# Mutating a minibinder against a DUF86 protein

The target was a DUF86 domain-containing protein from Actinomycetes.

Target sequence: MTTREQERTVACLRDFLRFSDTAARVIVARGKAAYDADEALRLAAESILHKLGEAVARLPDDFTAANPEVSWRAMKATRNLVAHGCDHVDYDILWAALAHRLPLEAERVRRILDQLSP

Starting binder sequence: DDDDDDDEELAAAKAWAKEKLKKLQKAVDNFESLSDDGKEYIVLLAWVLYAFFIDEFEEFRRRRR

Here is the predicted structure of the unmutated complex.
């Protein structure tokens, strides 16, 4: 990976972590009951998952193949689903993605970023 | 009751995960017949459900050392 390509990769990972932090502060911190009661929070969850998937989609294939501990493909699939097929979006799944799965991925992404950007 | 609310939310999430796991197992048997959106939904569901079982999986690996 070239120096310019590494700089772009680091920027993508920083975007990913920023969106993950936004989801935690803006959505997950409100709790499931508030999320169920507030359409704005549910739409924000769709937007955040779309932005996370876009950040992942910009990563080089070599990079994602070298770091298989992060479920890159699943996050790209989630972006595709929220963009195309959500006439009746299962908002319980989106909540669980943000509240329960994303923190695990963000921890792994942070470790990778720390190694790339000492 | 604030601590009770957190416990109830976690218990509800675990119950939800158990029910969704049954759906996942059934859908996997028919995966190739699903639409493209249906396949992406199953990938998302599997990705999410891993979070609820990761402790058991990691504890199992530790015991084998």
């Amino acid at each position: 990976m070239t120096t310019r390509e590494q700089e772009r990769t680091v920027a993508c990972l920083r975007d990913f972590l920023r969106f993950s932090d936004t989801a935690a502060r803006v959505i997950v911190a409100r709790g499931k009951a508030a999320y169920d009661a507030d359409e704005a929070l549910r739409l924000a969850a769709e937007s955040i998952l779309h932005k996370l998937g876009e950040a992942v989609a910009r990563l080089p294939d070599d990079f994602t193949a070298a770091n298989p501990e992060v479920s890159w493909r699943a996050m790209k699939a989630t972006r595709n689903l929220v963009a195309h097929g959500c006439d009746h979006v299962d908002y319980d799944i989106l909540w669980a993605a943000l509240a329960h799965r994303l923190p695990l991925e963000a921890e792994r992404v942070r470790r990778i970023l720390d190694q790339l950007s000492p | 009751d604030d601590d009770d609310d957190d416990d109830e939310e976690l218990a509800a999430a675990k119950a939800w995960a158990k029910e969704k796991l049954k759906k996942l197992q059934k859908a996997v048997d028919n995966f190739e017949s699903l639409s493209d959106d249906g396949k992406e939904y199953i990938v998302l569901l599997a990705w999410v459900l891993y979070a609820f079982f990761i402790d058991e999986f990691e504890e199992f690996r530790r015991r084998r050392r």

All structures and rankings are computed predictions of the interface, and none was tested by experiment.

## Variant 1: W47A

W47A ranked far lower than the starting design, which remained the parent sequence. On binder helix 2, W47 had lain against target A74, M75, A97, R101 and E105, hydrogen bonding to E105 and, through its backbone, to R101. With alanine there, the binder could not be placed reliably on the target, suggesting that the large indole ring served as an anchor.

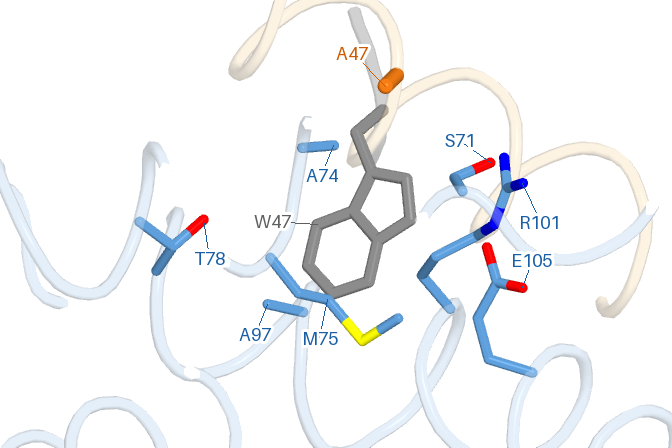
W47A is overlaid on the parent's pose near target M75, R101 and E105, with the old side chain gray, the new one orange and target residues blue. The close-ups each come from a single predicted structure, whose polar contacts are dashed; some don't hold up in repeat predictions, and the text doesn't count them.

## Variant 2: D37E/L44F/A51V/I54V

D37E/L44F/A51V/I54V was expected to hurt severely and was discarded. In the parent's helix 2, D37 had touched target L81, L44 had met T78 and I93, A51 had met H100 and R101, and I54 had grazed R108. The variant had no dependable docked position. Crowding by the larger side chains at 44 or 51 was plausible, but neither was tested alone.

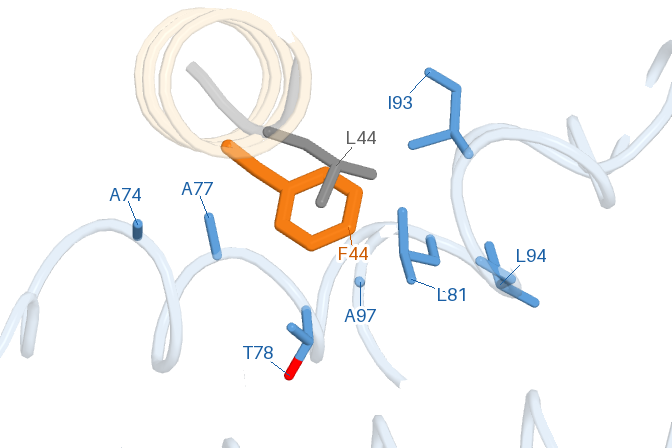
L44F is shown among target T78, L81 and I93.

## Variant 3: V43I

V43I ranked higher and became the parent sequence. On binder helix 2, isoleucine kept valine's contacts with target A74 and A77 and also reached R73. Nearby, target L81 gained binder E40 and L44 as partners and lost D37. Alanines leave room on a helix surface, and the extra carbon of isoleucine probably filled this shallow patch more fully.

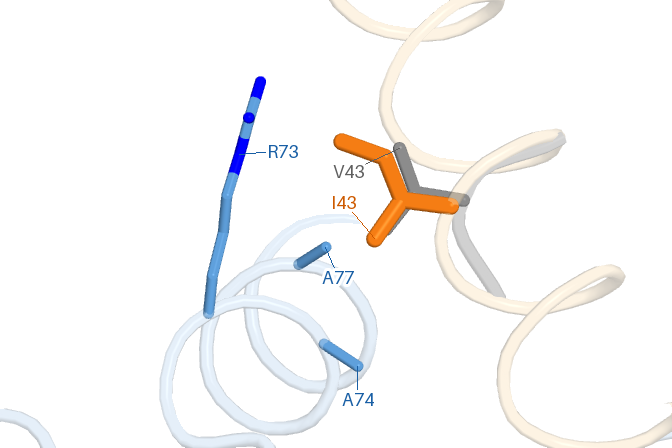
V43I is shown beside target R73, A74 and A77.

## Variant 4: D37Y/E40D/L44V

The helix 2 mutations D37Y/E40D/L44V were expected to help and were carried forward. Binder Y37 replaced a hydrogen bond to target H84 with packing across L81, H84 and G85, a broad contact suited to an aromatic ring. The shorter D40 kept the hydrogen bond to target N80, while V44 retained target T78, L81 and I93 and added A77. Smaller side chains may have let the helix settle more snugly, although no single mutation could be credited.

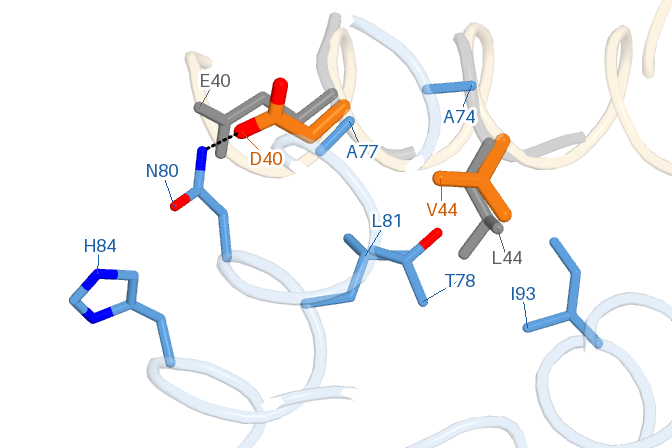
L44V and E40D are shown with target A77, T78, N80 and L81.

## Variant 5: E9R/Y41F/L45A

E9R/Y41F/L45A ranked much lower and was dropped. On binder helix 1, R9 lost the glutamate's hydrogen bond to the backbone of target K32. On helix 2, F41 still touched target L81 and I93 but lacked the hydroxyl that had bonded to D90. A45 scarcely reached target I93, and binder V44 lost that contact too. Both the missing polar bonds and the thinner hydrophobic cover could have contributed.

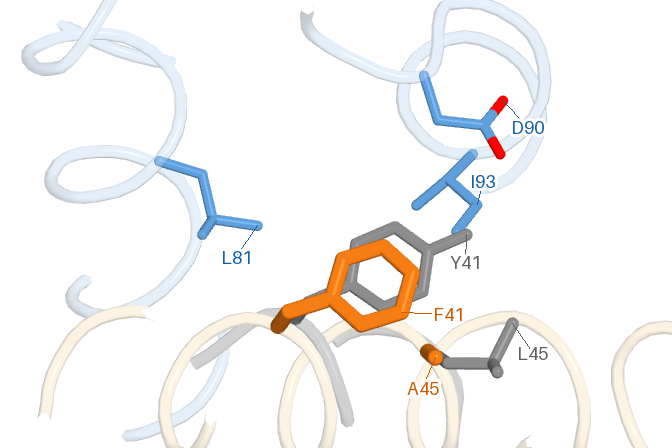
Y41F and L45A are shown near target L81, D90 and I93.

## Variant 6: D29E/A51G/F52I

With D29E/A51G/F52I the design ranked higher, giving a new parent sequence. Position 29 on binder helix 1 had no lasting target contact before or after. On helix 2, G51 only brushed the target, as alanine had, and I52 took over phenylalanine's contact with target H100.

Elsewhere, binder A13, Y50 and I54 gained packing against target H100, R101 and L104, respectively, while E9 and V48 lost theirs against target K32 and R101. Less bulk at 51 and 52 may have allowed this readjustment.

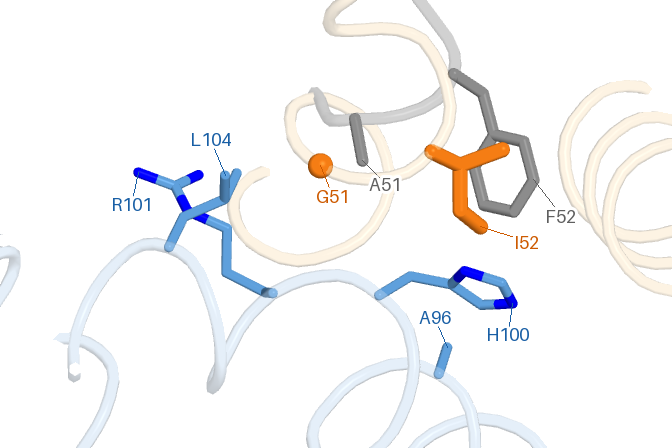
A51G and F52I are shown beside target H100, R101 and L104.

## Variant 7: D6K/W47A/R63A

D6K/W47A/R63A ranked lower, so the parent sequence stood. Binder positions 6 and 63 made no persistent contact with the target. A47 touched only target R101, giving up the tryptophan's hydrogen bonds and its packing on S71, A74, M75, A97 and E105. Removal of the ring was the likeliest cause.

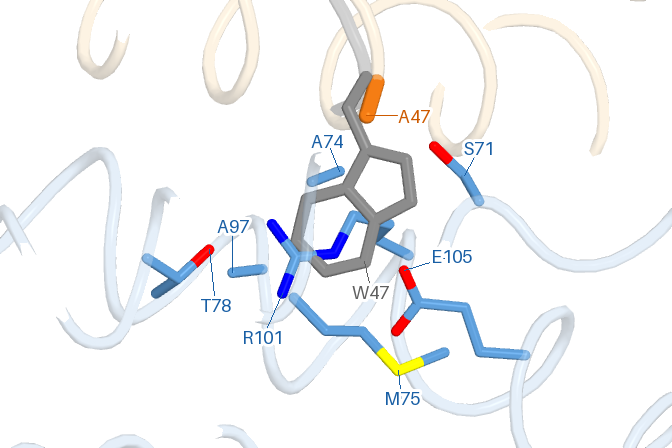
W47A is shown with target S71, A74, M75 and R101.

## Variant 8: W47A

Made alone in the same parent sequence, W47A was expected to hurt greatly and was rejected. Alanine again reached only target R101, and a new hydrogen bond from binder D55 to target H100 did not make up the loss. This isolated the cost of removing the indole. The contacts did not clearly explain why the preceding variant had suffered less.

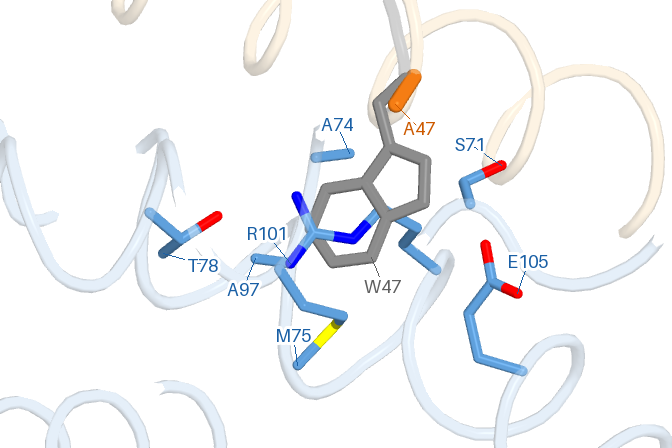
W47A is shown among target M75, A97, R101 and E105.

## Variant 9: W47S

W47S ranked lower than the parent sequence and was not kept. Serine touched and hydrogen bonded to target R101 but was too small to span the tryptophan's site. On binder helix 1, K18 gained a hydrogen bond to the backbone of target E69 and E29 a salt bridge to target R73, while W16 lost target D92 and I93. The new polar contacts apparently could not replace the lost packing.

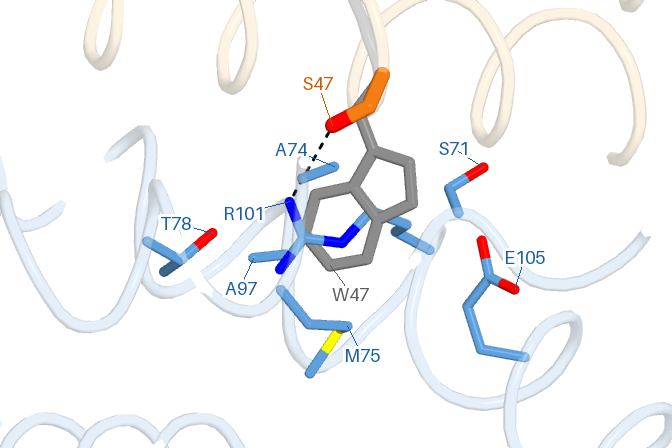
W47S is shown near target A74, M75 and R101.

## Variant 10: I42A/W47A/Y50E

I42A/W47A/Y50E ranked about level with the parent sequence, which was retained. Binder A47 kept only the backbone hydrogen bond to target R101, and position 42 had no stable target contact in either form. E50, a helical turn from 47, replaced tyrosine's packing on target R101 with a salt bridge. Since W47A alone had been so costly, I42A, Y50E or both evidently compensated, with the charge pair offering the more visible explanation.

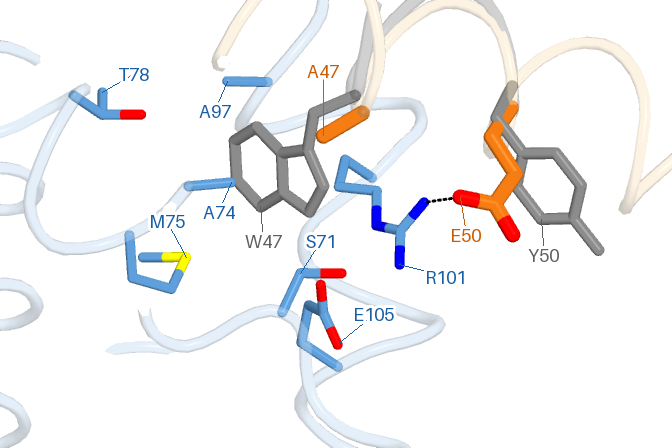
W47A and Y50E are shown with target A97, R101 and E105.

## Variant 11: I52S

I52S was expected to hurt and was set aside. On binder helix 2, isoleucine had rested against target H100, whereas serine only skimmed H100 and R101. Binder A13 and W16 also lost their respective contacts with target H100 and A96, and W47 lost its backbone hydrogen bond. A hydrophobic side chain at 52 therefore seemed to help seat both binder helices.

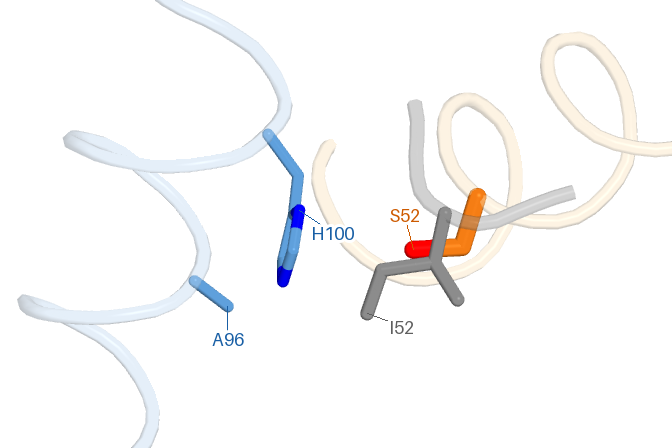
I52S is shown beside target A96 and H100.

## Variant 12: K14V/K22P/A27M/D55E

K14V/K22P/A27M/D55E ranked higher, and all four mutations entered the parent sequence. On binder helix 2, the longer E55 touched and hydrogen bonded to target H100, which aspartate had not steadily reached. Binder W47 gained a hydrogen bond to target S71 but lost its backbone bond to R101, and binder Y50 and I54 lost their packing.

The three helix 1 positions lay outside the interface, and proline usually strains a helix. The extra reach of E55 was a plausible source of the gain, though it was not isolated.

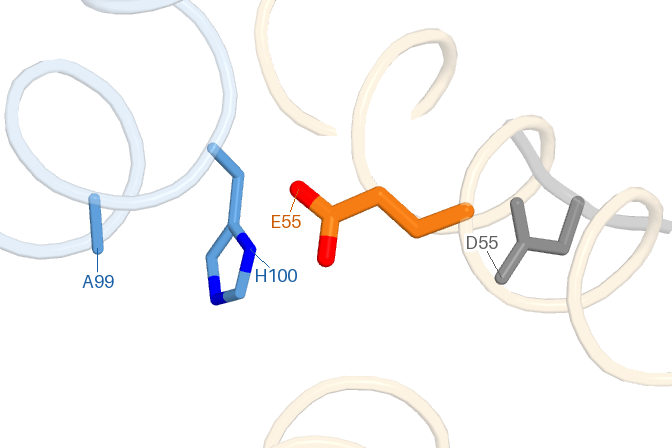
D55E is shown near target A99 and H100, with the old binder laid onto the new pose.

## Variant 13: V14K/Q25E/Y37G

A lower ranking followed V14K/Q25E/Y37G, and the variant was dropped. Neither helix 1 position engaged the target. Binder Y37 had covered target L81, H84 and G85, but glycine hardly touched even L81. Binder E55 also lost target H100, although Y50 and I54 regained their packing. Losing the aromatic ring, perhaps together with glycine's greater flexibility, probably accounted for the decline.

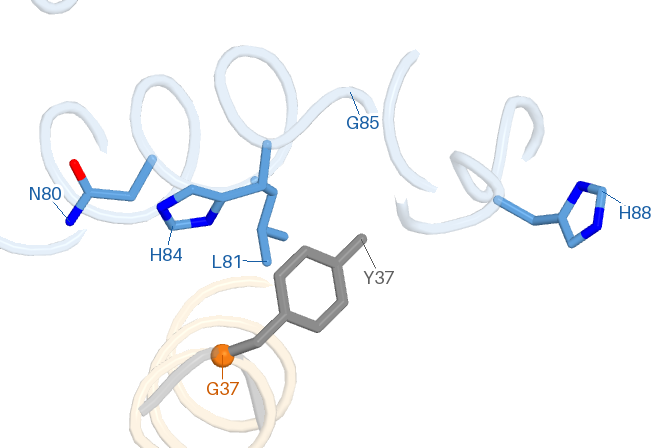
Y37G is shown with target L81, H84 and G85.

## Variant 14: Y37W/I43Y/W47R

Y37W/I43Y/W47R ranked far below the parent sequence and was rejected. The larger rings covered less of the target: binder W37 kept only L81, and Y43 only R73. R47 formed a salt bridge with target E105, but lost M75 and A97 and brought its positive charge close to target R108. Arginine appeared to be a poor substitute for indole at this partly hydrophobic site, though all three mutations may have hurt.

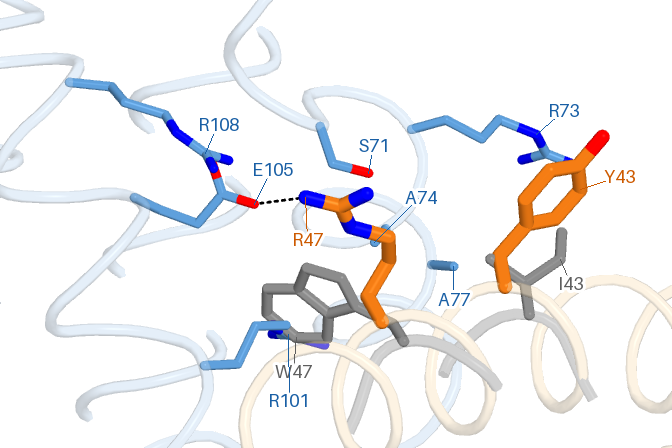
W47R and I43Y are shown near target R73, E105 and R108.

## Variant 15: K23L/L49I/Y50E

K23L/L49I/Y50E was expected to help and became the parent sequence. Binder positions 23 and 49, on helices 1 and 2, made no sustained target contact. Y50 had only grazed target R101, whereas the negatively charged E50 formed a salt bridge with it. Binder W47 recovered its backbone hydrogen bond to that arginine, and I54 returned to target L104. Together with variant 10, this pointed toward an acid at 50 without isolating its effect.

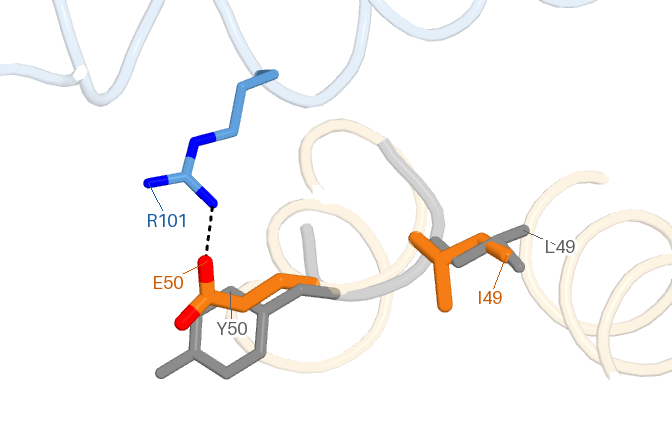
Y50E and L49I are shown with target R101.

## Variant 16: V44T/L45W/E50Q

V44T/L45W/E50Q ranked much lower and was not carried forward. Binder T44 hydrogen bonded to target T78 but lost A77, placing a polar group in the hydrophobic patch around L81 and I93. W45, for all its bulk, touched only target I93, as leucine had. Q50 reduced the salt bridge with target R101 to a hydrogen bond. Buried polarity, crowding and lost charge were all possible causes.

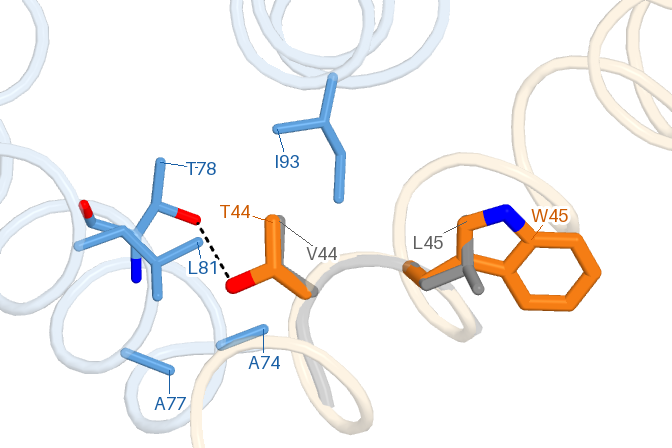
V44T and L45W are shown among target A77, T78, L81 and I93.

## Variant 17: I43M/W47V/E50Q/I52L

The combination I43M/W47V/E50Q/I52L was expected to hurt badly, leaving the parent sequence unchanged. Binder M43 lost target A77, V47 retained only target A74 and R101, and Q50 had no regular partner. L52 preserved the contact with target H100. A salt bridge appeared between binder K20 and target D90, but the losses along helix 2 seemingly outweighed it.

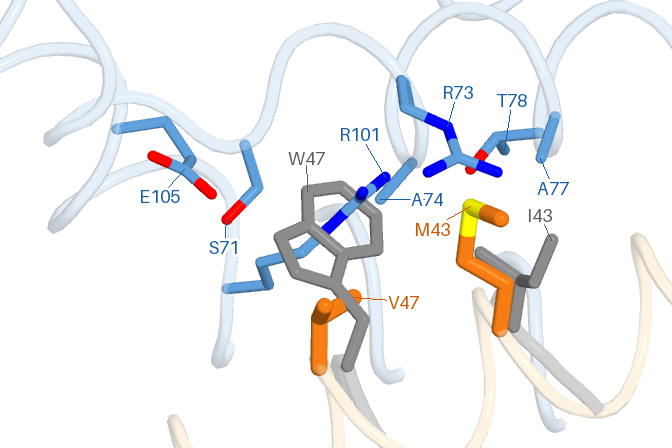
W47V and I43M are shown near target R73, A74, A77 and R101.

## Variant 18: D6K/E8R/I42A

D6K/E8R/I42A ranked higher and was adopted. None of these binder positions held a steady target contact before or after, and the only contact gained was a hydrogen bond from binder E9 to the backbone of target K32. K6 and R8 may have eased repulsion within the very acidic start of helix 1, but the contacts explained little of the result.

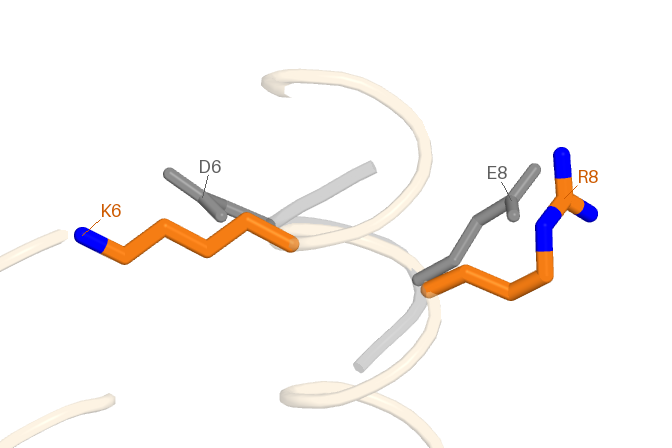
D6K and E8R are shown with no target residue close enough to be drawn.

## Variant 19: E50A/I54R/E55L

With E50A/I54R/E55L the design ranked lower, and these helix 2 mutations were discarded. Binder A50 gave up the salt bridge to target R101, and L55 touched target H100 without hydrogen bonding to it. R54 still met target L104 but lay near the like charge of R108, and binder I43 lost target R73. Removing acids and adding a base probably suited this positively charged stretch of the target poorly.

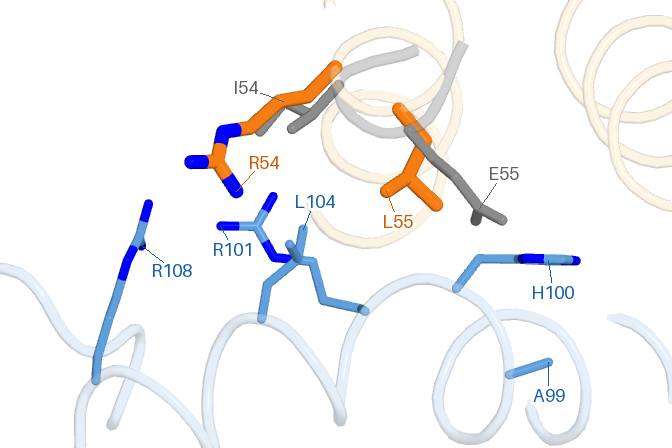
I54R and E55L are shown beside target H100, L104 and R108.

## The final design and what the target wants

Variant 18 was the best design overall. It ranked far higher than the start, had a confidently predicted interface, and combined the mutations of variants 3, 4, 6, 12, 15 and 18.

Final binder sequence: DDDDDKDRELAAAVAWAKEKLPLLQKMVENFESLSDYGKDYAIVLAWVIEGIFIEEFEEFRRRRR

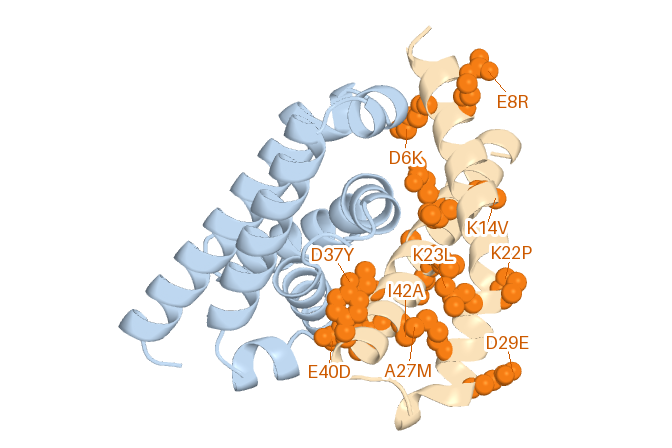
The final complex is shown with the target pale blue, the binder pale orange and the side chains that differ from the start as orange spheres.

The predictions favored an interface carried by binder helix 2, supported from helix 1 by E9, A13 and W16. Single mutations gave the clearest preferences: tryptophan at 47 to span target M75, A97, R101 and E105, isoleucine over valine at 43 beside target R73, A74 and A77, and hydrophobic isoleucine over serine at 52 against target H100.

Grouped mutations gave less certain guidance. Around target L81 and I93, the favored binders had tyrosine at 37 and 41, a compact valine at 44 and leucine at 45, with Y41 hydrogen bonding to target D90 and D40 to target N80. Farther along, they had glycine at 51, isoleucine at 54 against target L104, and glutamates at 50 and 55 facing target R101 and H100.

The predictions disfavored replacing W47, a loss offset only in the variant that also carried I42A/Y50E. Variants also ranked lower when they put an aromatic or polar side chain at 44, removed the ring at 37, neutralized E50 or placed arginine near target R108, although each of those mutations came with others.